The target was ferrous iron transport protein A from Actinomycetes. The site examined here spanned helices, strands and adjoining loops, with both hydrophobic and charged side chains.

Target sequence: MNTVLNRRRPQEGGSTQVDGSRSLGQLSVGDQGTVSGLKPGIEPRLARRLIDLGFGTGTRVEVVRRAPLGDPCIYRVCGYEIALRSEQTRLITIQPDA

Starting binder, a 92-residue minibinder: SNMLRMKIKKDGTIIVENLKTGKEIQVTKDEALIIMEAALSRSPKKIQRMKDMLKARGLNIDVDEDSLSFVRRKLPKKGEDPVITVFFDNLQ

Here is the predicted structure of the unmutated complex.
């Protein structure tokens, strides 16, 4: 079990690594991963919308391209490409490929 | 709810459809960019600019900076025109 010492707040989420949880927004162009969930505490209607858009647990996601200013970023999911901003992608928890 | 669909035809014509009313208009590339910037930035100014431009073209949409917005591009199959769907969803 991790010792919660410290940093600015306790470790949350997945619990297996100190910073093992990644959000979709933290992935680089060309990375792939599998949605593992949504950020705890997310507003329920927003969560439902993100799932309807394809970001349910188990869905594969690829980072296709980033806009010149670094936001938004384009993702391939469920047979289409979708542009999302960091405010949305920070709410999507991902398990990156090794 | 989906509010707008934008389709770019093979000849370069850009059509915007209000998905709530079914009304379509042809827009220029600059007007299409106004729509894209509004959807991707959530800036109140860019959203209002888009609304003003659409109203001048006969399309009214009821959105603001609190609407969830994103742009989805369907990967076209052989022979299909690209379809870009611009979503504004009030989460209501």
């Amino acid at each position: 079990m991790n010792t919660v010492l410290n940093r600015r707040r306790p470790q949350e989420g997945g619990s297996t690594q100190v910073d093992g949880s990644r959000s979709l927004g933290q992935l680089s162009v060309g990375d792939q991963g599998t949605v593992s969930g949504l950020k705890p505490g997310i507003e329920p209607r927003l969560a439902r919308r993100l799932i309807d858009l394809g970001f349910g647990t188990g869905t594969r996601v690829e980072v296709v391209r980033r806009a010149p200013l670094g936001d938004p970023c384009i993702y391939r999911v469920c047979g289409y490409e979708i542009a999302l901003r960091s405010e949305q992608t920070r709410l999507i928890t991902i398990q990156p490929d090794a | 709810s989906n509010m707008l669909r934008m389709k770019i035809k093979k000849d370069g014509t850009i059509i915007v459809e209000n998905l709530k009313t079914g009304k379509e208009i042809q827009v220029t590339k600059d007007e299409a960019l106004i729509i894209m910037e509004a959807a991707l930035s959530r800036s109140p100014k860019k959203i209002q600019r888009m609304k003003d431009m659409l109203k001048a073209r006969g399309l009214n949409i009821d959105v603001d900076e609190d609407s969830l917005s994103f742009v989805r591009r369907k990967l076209p199959k052989k022979g299909e025109d690209p379809v870009i769907t611009v979503f504004f969803d009030n989460l209501q």

All structures and outcomes below were computed, and none was measured experimentally.

## Variant 1: positions 3, 17, 72 and 87

The binder took four changes: methionine 3 to glutamate, glutamate 17 to lysine, arginine 72 to glutamine and phenylalanine 87 to methionine. The original residues had no assignable contacts, since the starting binder could not be placed reliably. The variant was predicted to bind more readily and became the parent sequence.

Gln72 lay against target Tyr80 and Met87 grazed target Arg49, while Glu3 and Lys17 made no steady contact. No single change could yet be credited.

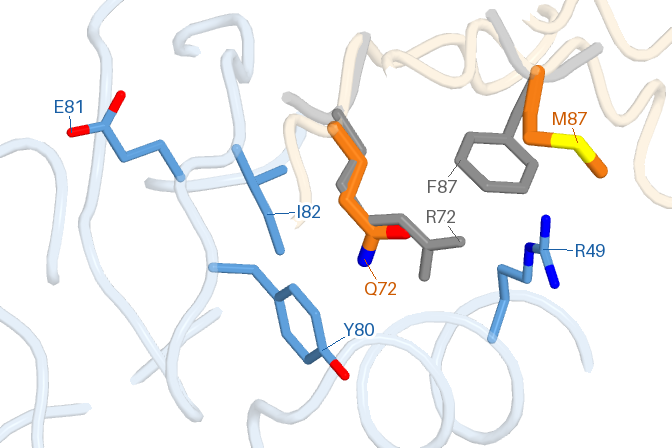
Arginine 72 to glutamine and phenylalanine 87 to methionine, with old side chains gray, new ones orange, and target Arg49, Tyr80, Glu81 and Ile82 blue. Here and below, any dashes link polar atoms that lie close in one sampled model; the description keeps to bonds found in a majority of the models.

## Variant 2: position 69

Changing serine 69 to alanine removed a fourth-strand hydroxyl that had hydrogen-bonded to target Arg85. The predicted call was about the same binding, and serine was kept. Ala69 only brushed target Ala83, so the side-chain hydrogen bond apparently contributed little in this background.

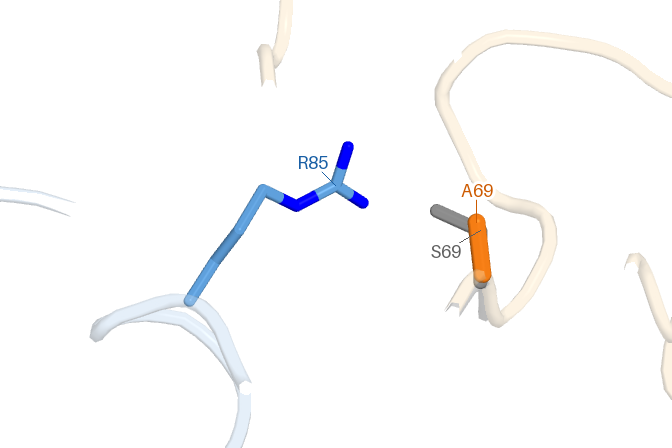
Serine 69 to alanine, beside target Arg85.

## Variant 3: position 87

Changing methionine 87 to phenylalanine reverted a fifth-strand residue that had lightly touched target Arg49. According to the structural model, this decreased binding, and methionine stayed. The variant had no reliable placement, suggesting that flexible methionine fitted where a rigid ring did not and had contributed to the gain in variant 1.

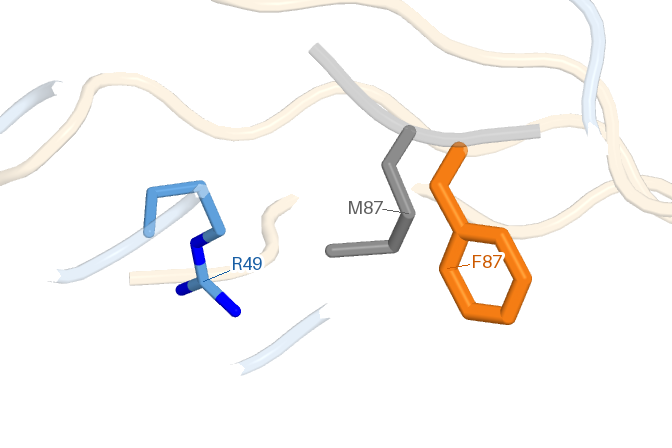
Methionine 87 to phenylalanine, near target Arg49.

## Variant 4: positions 70 and 73

The fourth strand took phenylalanine 70 to leucine and arginine 73 to histidine. Phe70 had rested against target Arg49, Leu53 and Ile82, and Arg73 had shared a backbone hydrogen bond with target Glu81. Per the model, the pair greatly impaired recognition and was dropped.

No dependable complex emerged. Leucine may have underfilled the hydrophobic patch, though histidine could also have been responsible.

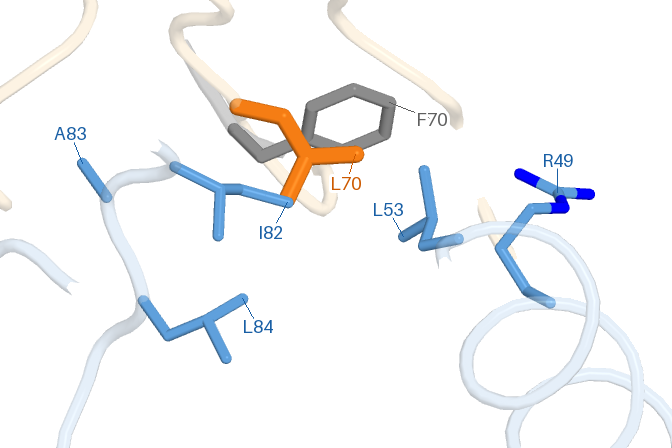
Phenylalanine 70 to leucine, with target Arg49, Leu53, Ile82 and Leu84.

## Variant 5: positions 42, 75 and 91

Three binder loop residues changed: arginine 42 to aspartate, leucine 75 to isoleucine and leucine 91 to tyrosine. Arg42 had lain against target Arg85 and formed a salt bridge with Glu87. Leu75 had grazed target Gly79 and Tyr80, and Leu91 had contacted target Arg45 and Leu46. The modelled complex appeared more stable than the parent's, and all three were carried forward.

Asp42 formed a salt bridge with target Arg85, despite the like charge of nearby Glu87. Ile75 settled against target Arg76, Gly79, Tyr80 and Glu81, whereas Tyr91 only skimmed target Arg45. Elsewhere, binder Phe70 and Met87 gained helix contacts, while Asn2 and Leu68 lost some. Either the charge reversal or the closer packing might have helped.

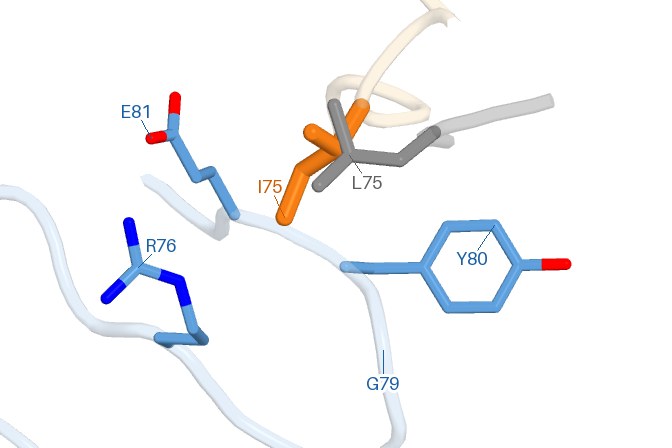
Leucine 75 to isoleucine, with target Arg76, Gly79, Tyr80 and Glu81.

## Variant 6: positions 42, 72 and 89

This variant combined aspartate 42 to arginine, glutamine 72 to isoleucine and aspartate 89 to proline. The aspartates had formed salt bridges with target Arg85 and Arg49, respectively, and Gln72 had lain against target Tyr80 and Ile82. Predicted affinity fell sharply, and the parent sequence stood.

The binder could not be placed with confidence. Losing both acids was a plausible cause, as was proline distorting the fifth strand.

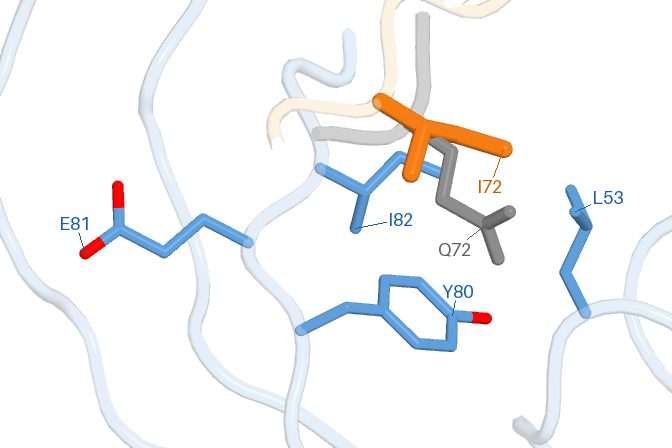
Glutamine 72 to isoleucine, with target Leu53, Tyr80, Glu81 and Ile82.

## Variant 7: position 68

Changing leucine 68 to valine shortened a fourth-strand side chain that had leaned on target Leu46. The binder was now expected to bind more readily, and valine was adopted.

Val68 grazed target Arg85 and Gln88. Binder Tyr91 gained a backbone hydrogen bond to target Arg45 and contact with Leu46, while binder Ser1 hydrogen-bonded to target Arg49. The smaller, strand-favoring residue perhaps let other groups settle against the helix.

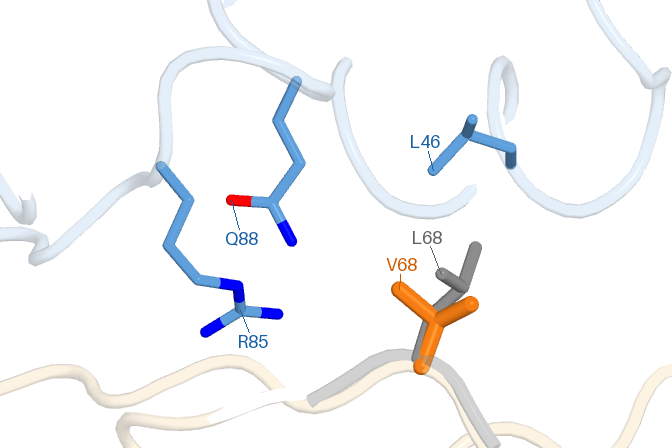
Leucine 68 to valine, with target Leu46, Arg85 and Gln88.

## Variant 8: position 41

Next came serine 41 to threonine, where the binder's helix lightly touched target Arg85. The predicted call was enhanced binding, and threonine joined the parent sequence. Thr41 made the same faint contact, while binder Ser1 and Tyr91 lost touch with target Arg49 and Leu46, respectively. The contacts did not explain the gain.

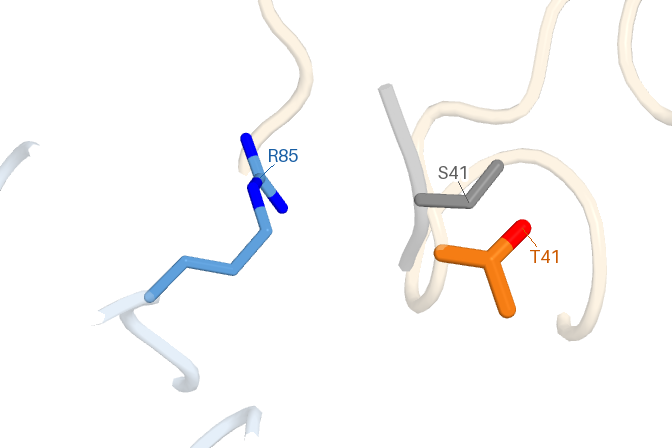
Serine 41 to threonine, beside target Arg85.

## Variant 9: positions 3, 69, 87 and 91

The changes were glutamate 3 to aspartate, serine 69 to isoleucine, methionine 87 to aspartate and tyrosine 91 to leucine. By now Glu3 had a salt bridge with target Arg49, and Ser69 hydrogen-bonded to target Arg85. Met87 covered target Arg49 and Leu53, and Tyr91 met target Glu43 and Arg45. According to the structural model, binding decreased greatly, so none was kept.

No trustworthy arrangement was found. Placing a charge beside target Leu53 may have been costly, but that change was not isolated.

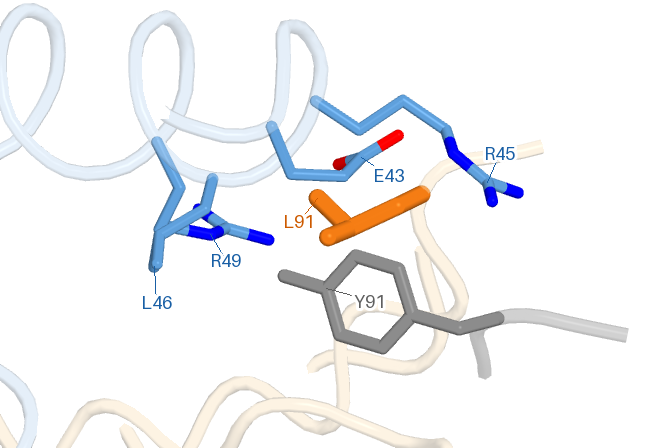
Tyrosine 91 to leucine, overlaid on the parent's pose, with target Glu43, Arg45, Leu46 and Arg49.

## Variant 10: position 73

Changing arginine 73 to proline replaced a residue that had held target Glu81 through both a backbone hydrogen bond and a salt bridge. Per the model, recognition was severely impaired, and arginine stayed.

The variant lacked a reliable placement. Proline has neither an amide hydrogen nor a charge, so it probably disrupted the strand pairing as well as removing the salt bridge.

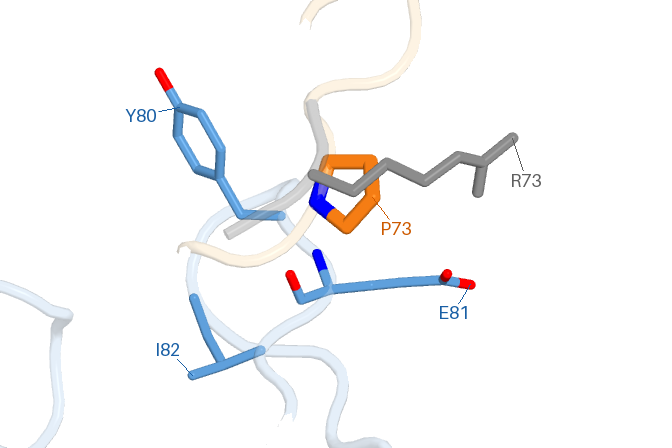
Arginine 73 to proline, overlaid on the parent's pose, with target Tyr80, Glu81 and Ile82.

## Variant 11: positions 40, 42, 71 and 89

This variant carried leucine 40 to phenylalanine, aspartate 42 to glutamate, valine 71 to glutamate and aspartate 89 to glutamate. Leu40 had rested on target Pro72, Val71 had paired with the backbone of target Ala83, and the aspartates had bridged to target Arg85 and Arg49. The modelled complex appeared far less stable, and the changes were discarded.

New contacts could not be assigned. Every replacement was larger, so crowding was one possible cause.

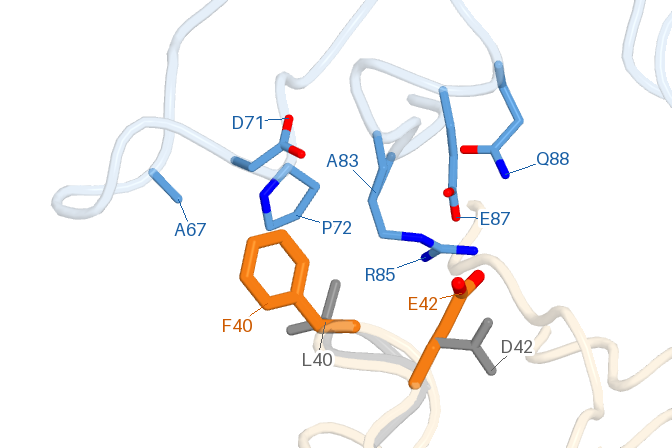
Leucine 40 to phenylalanine and aspartate 42 to glutamate, overlaid on the parent's pose, with target Pro72, Ala83, Arg85 and Glu87.

## Variant 12: positions 40 and 42

Leucine 40 to serine and aspartate 42 to glutamate altered the residues facing target Pro72 and Arg85. With these in the binder, computed affinity fell, and the parent sequence was retained.

Ser40 lost target Pro72 and only brushed Arg85, while Glu42 kept the contacts aspartate had made. Binder Tyr91 traded target Glu43 for Leu46. The lost packing at position 40 seemed the likelier cause, though the changes were not separated.

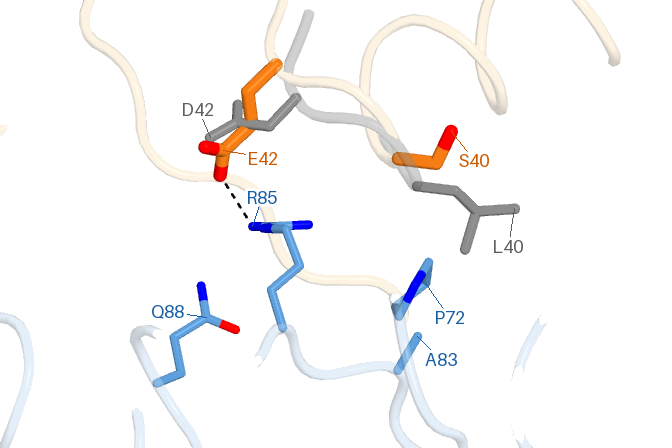
Leucine 40 to serine and aspartate 42 to glutamate, with target Pro72, Ala83, Arg85 and Gln88.

## Variant 13: position 67

Serine 67 to alanine affected a fourth-strand residue with no steady target contact. The binder was predicted to bind about as before, and serine was kept. Ala67 also stayed clear of the target, which probably explained the tolerance.

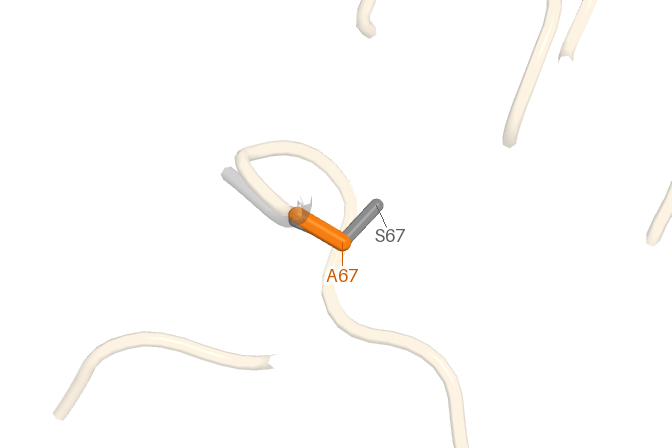
Serine 67 to alanine, with no target residue close enough to draw.

## Variant 14: positions 69, 71 and 75

Serine 69 to aspartate, valine 71 to phenylalanine and isoleucine 75 to leucine came together. Ser69 and Val71 had hydrogen-bonded to target Arg85 and Ala83, respectively, and Ile75 had contacted target Glu81. The predicted call was greatly reduced binding, and none was adopted.

No dependable complex remained to inspect. Replacing two beta-branched residues may have unsettled the pairing strand and its adjoining loop.

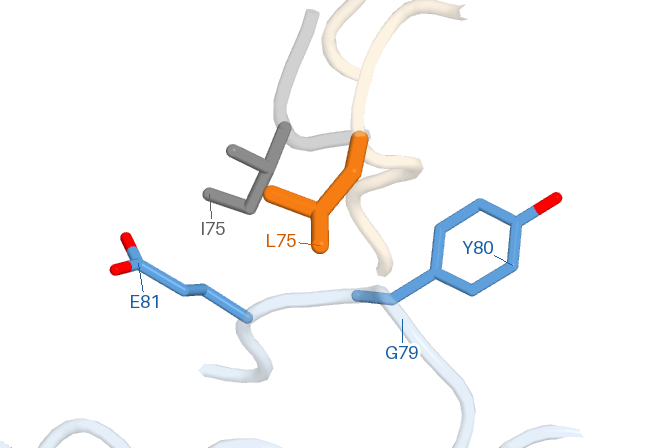
Isoleucine 75 to leucine, overlaid on the parent's pose, with target Gly79, Tyr80 and Glu81.

## Variant 15: positions 64 and 68

The changes were aspartate 64 to glycine and valine 68 to glutamine. Asp64, in a loop, had made no steady contact, and Val68 had skimmed target Arg85 and Gln88. According to the structural model, binding increased, and both were carried forward.

Gln68 lay against target Gln88 and hydrogen-bonded to it, and binder Tyr91 regained target Leu46. The pairing of amides was a plausible reason, although Gly64, still out of contact, could have helped indirectly.

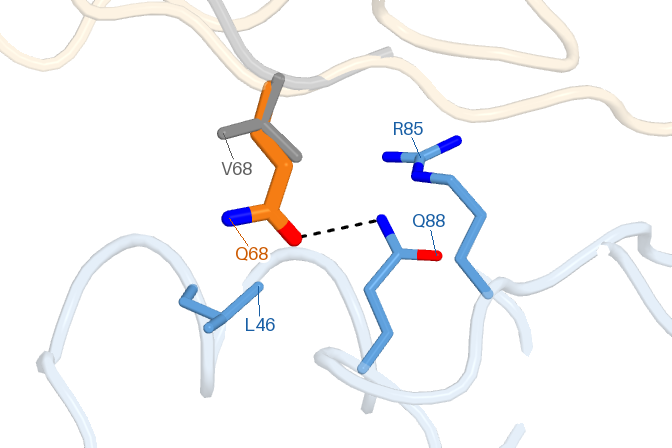
Valine 68 to glutamine, with target Leu46, Arg85 and Gln88.

## Variant 16: positions 41 and 71

Threonine 41 to glutamate was paired with valine 71 to tryptophan. Thr41 had grazed target Arg85, and Val71 had bonded to the backbone of target Ala83. Per the model, recognition was strongly impaired, and the parent sequence stood.

Glu41 made no steady contact. Trp71 kept the backbone bond and pressed against target Ile74 and Ala83, but binder Gln68 and Ser69 lost hydrogen bonds to target Gln88 and Arg85. The bulky ring may have displaced that end of the strand.

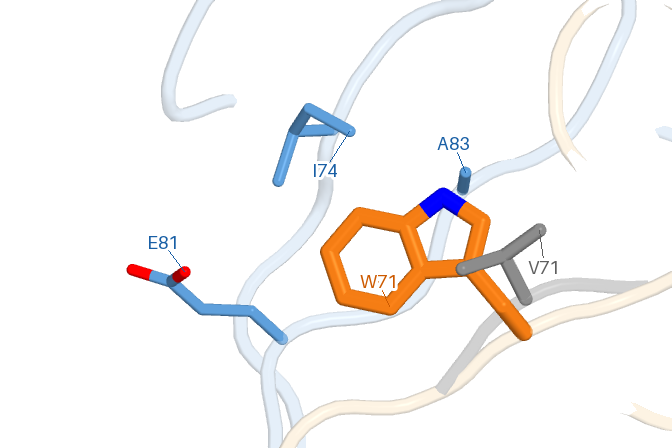
Valine 71 to tryptophan, with target Ile74, Glu81 and Ala83.

## Variant 17: position 68

Changing glutamine 68 to phenylalanine removed the amide that had hydrogen-bonded to target Gln88. The modelled complex appeared far less stable, and glutamine stayed.

Phe68 lay instead against target Arg45, Leu46 and Arg49. Binder Phe70 and Gln92 gained contacts, but Ile75 lost target Arg76 and Gly79, and Tyr91 lost its packing against target Arg45. As with the earlier leucine, a large hydrophobic group drawn toward target Leu46 perhaps seated the binder less well.

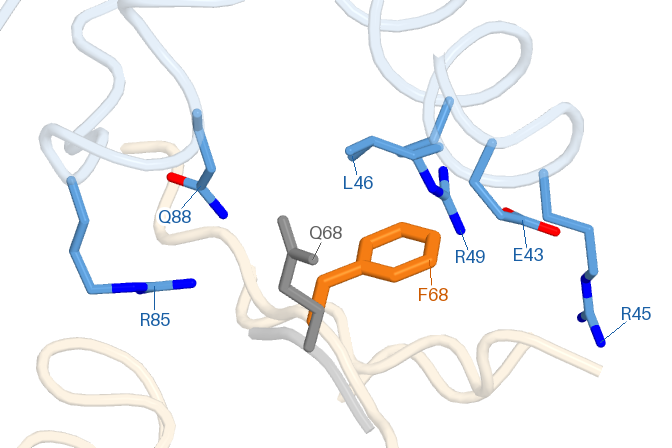
Glutamine 68 to phenylalanine, with target Arg45, Leu46, Arg49 and Gln88.

## Variant 18: positions 87 and 89

The fifth strand took methionine 87 to phenylalanine and aspartate 89 to lysine. Met87 had covered target Arg49 and Leu53, and Asp89 had formed a salt bridge with that arginine. Predicted affinity fell steeply, and neither change was kept.

The binder had no reliable placement. Phenylalanine had already fared worse in variant 3, and lysine probably added repulsion from target Arg49.

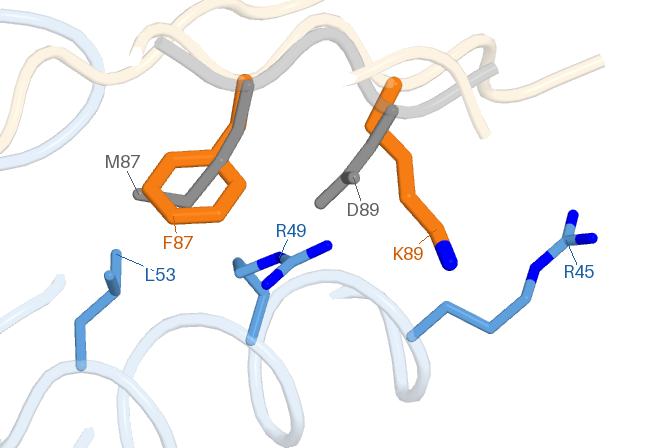
Methionine 87 to phenylalanine and aspartate 89 to lysine, with target Arg45, Arg49 and Leu53.

## What the predictions favored

Variant 15 was the best design overall, with a confidently modelled interface and far better predicted binding than the start.

Final sequence: SNELRMKIKKDGTIIVKNLKTGKEIQVTKDEALIIMEAALTDSPKKIQRMKDMLKARGLNIDVGEDSQSFVQRKIPKKGEDPVITVMFDNYQ

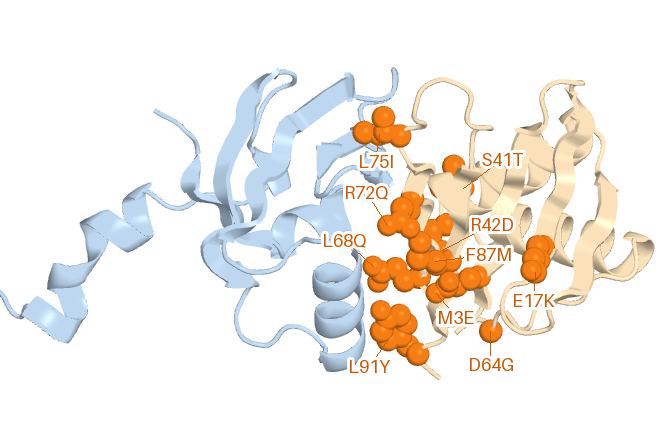
The whole final complex, with the target pale blue, the binder pale orange and side chains that differ from the start as orange spheres.

The predictions favored a binder strand paired with the target's, through backbone hydrogen bonds from Val71 and Arg73 to target Ala83 and Glu81. Hydrophobic side chains flanked this pairing: Phe70 against target Leu46, Leu53 and Leu84, flexible Met87 against target Arg49 and Leu53, and Leu40 against target Pro72. Binder Gln72, Lys74 and Ile75 gathered around target Tyr80, while the aromatic Tyr91 lay against target Glu43, Arg45 and Leu46.

Complementary charges and polar groups completed the favored interface. Binder Glu3 and Asp89 faced target Arg49, Asp42 faced target Arg85, and Arg73 faced target Glu81, while Gln68 offered an amide to target Gln88. Threonine was preferred to serine at binder position 41 for no evident reason, and alanine was tolerated at 67 and 69.

Single changes argued against proline at binder position 73, large hydrophobic residues at 68 and phenylalanine at 87. Combined changes suggested, less firmly, avoiding smaller residues at 40 and 70, bulk at 71, a charge at 87, and positive charges facing the target's arginines. Added packing was not favored where it came at the cost of the hydrogen bonds to target Gln88.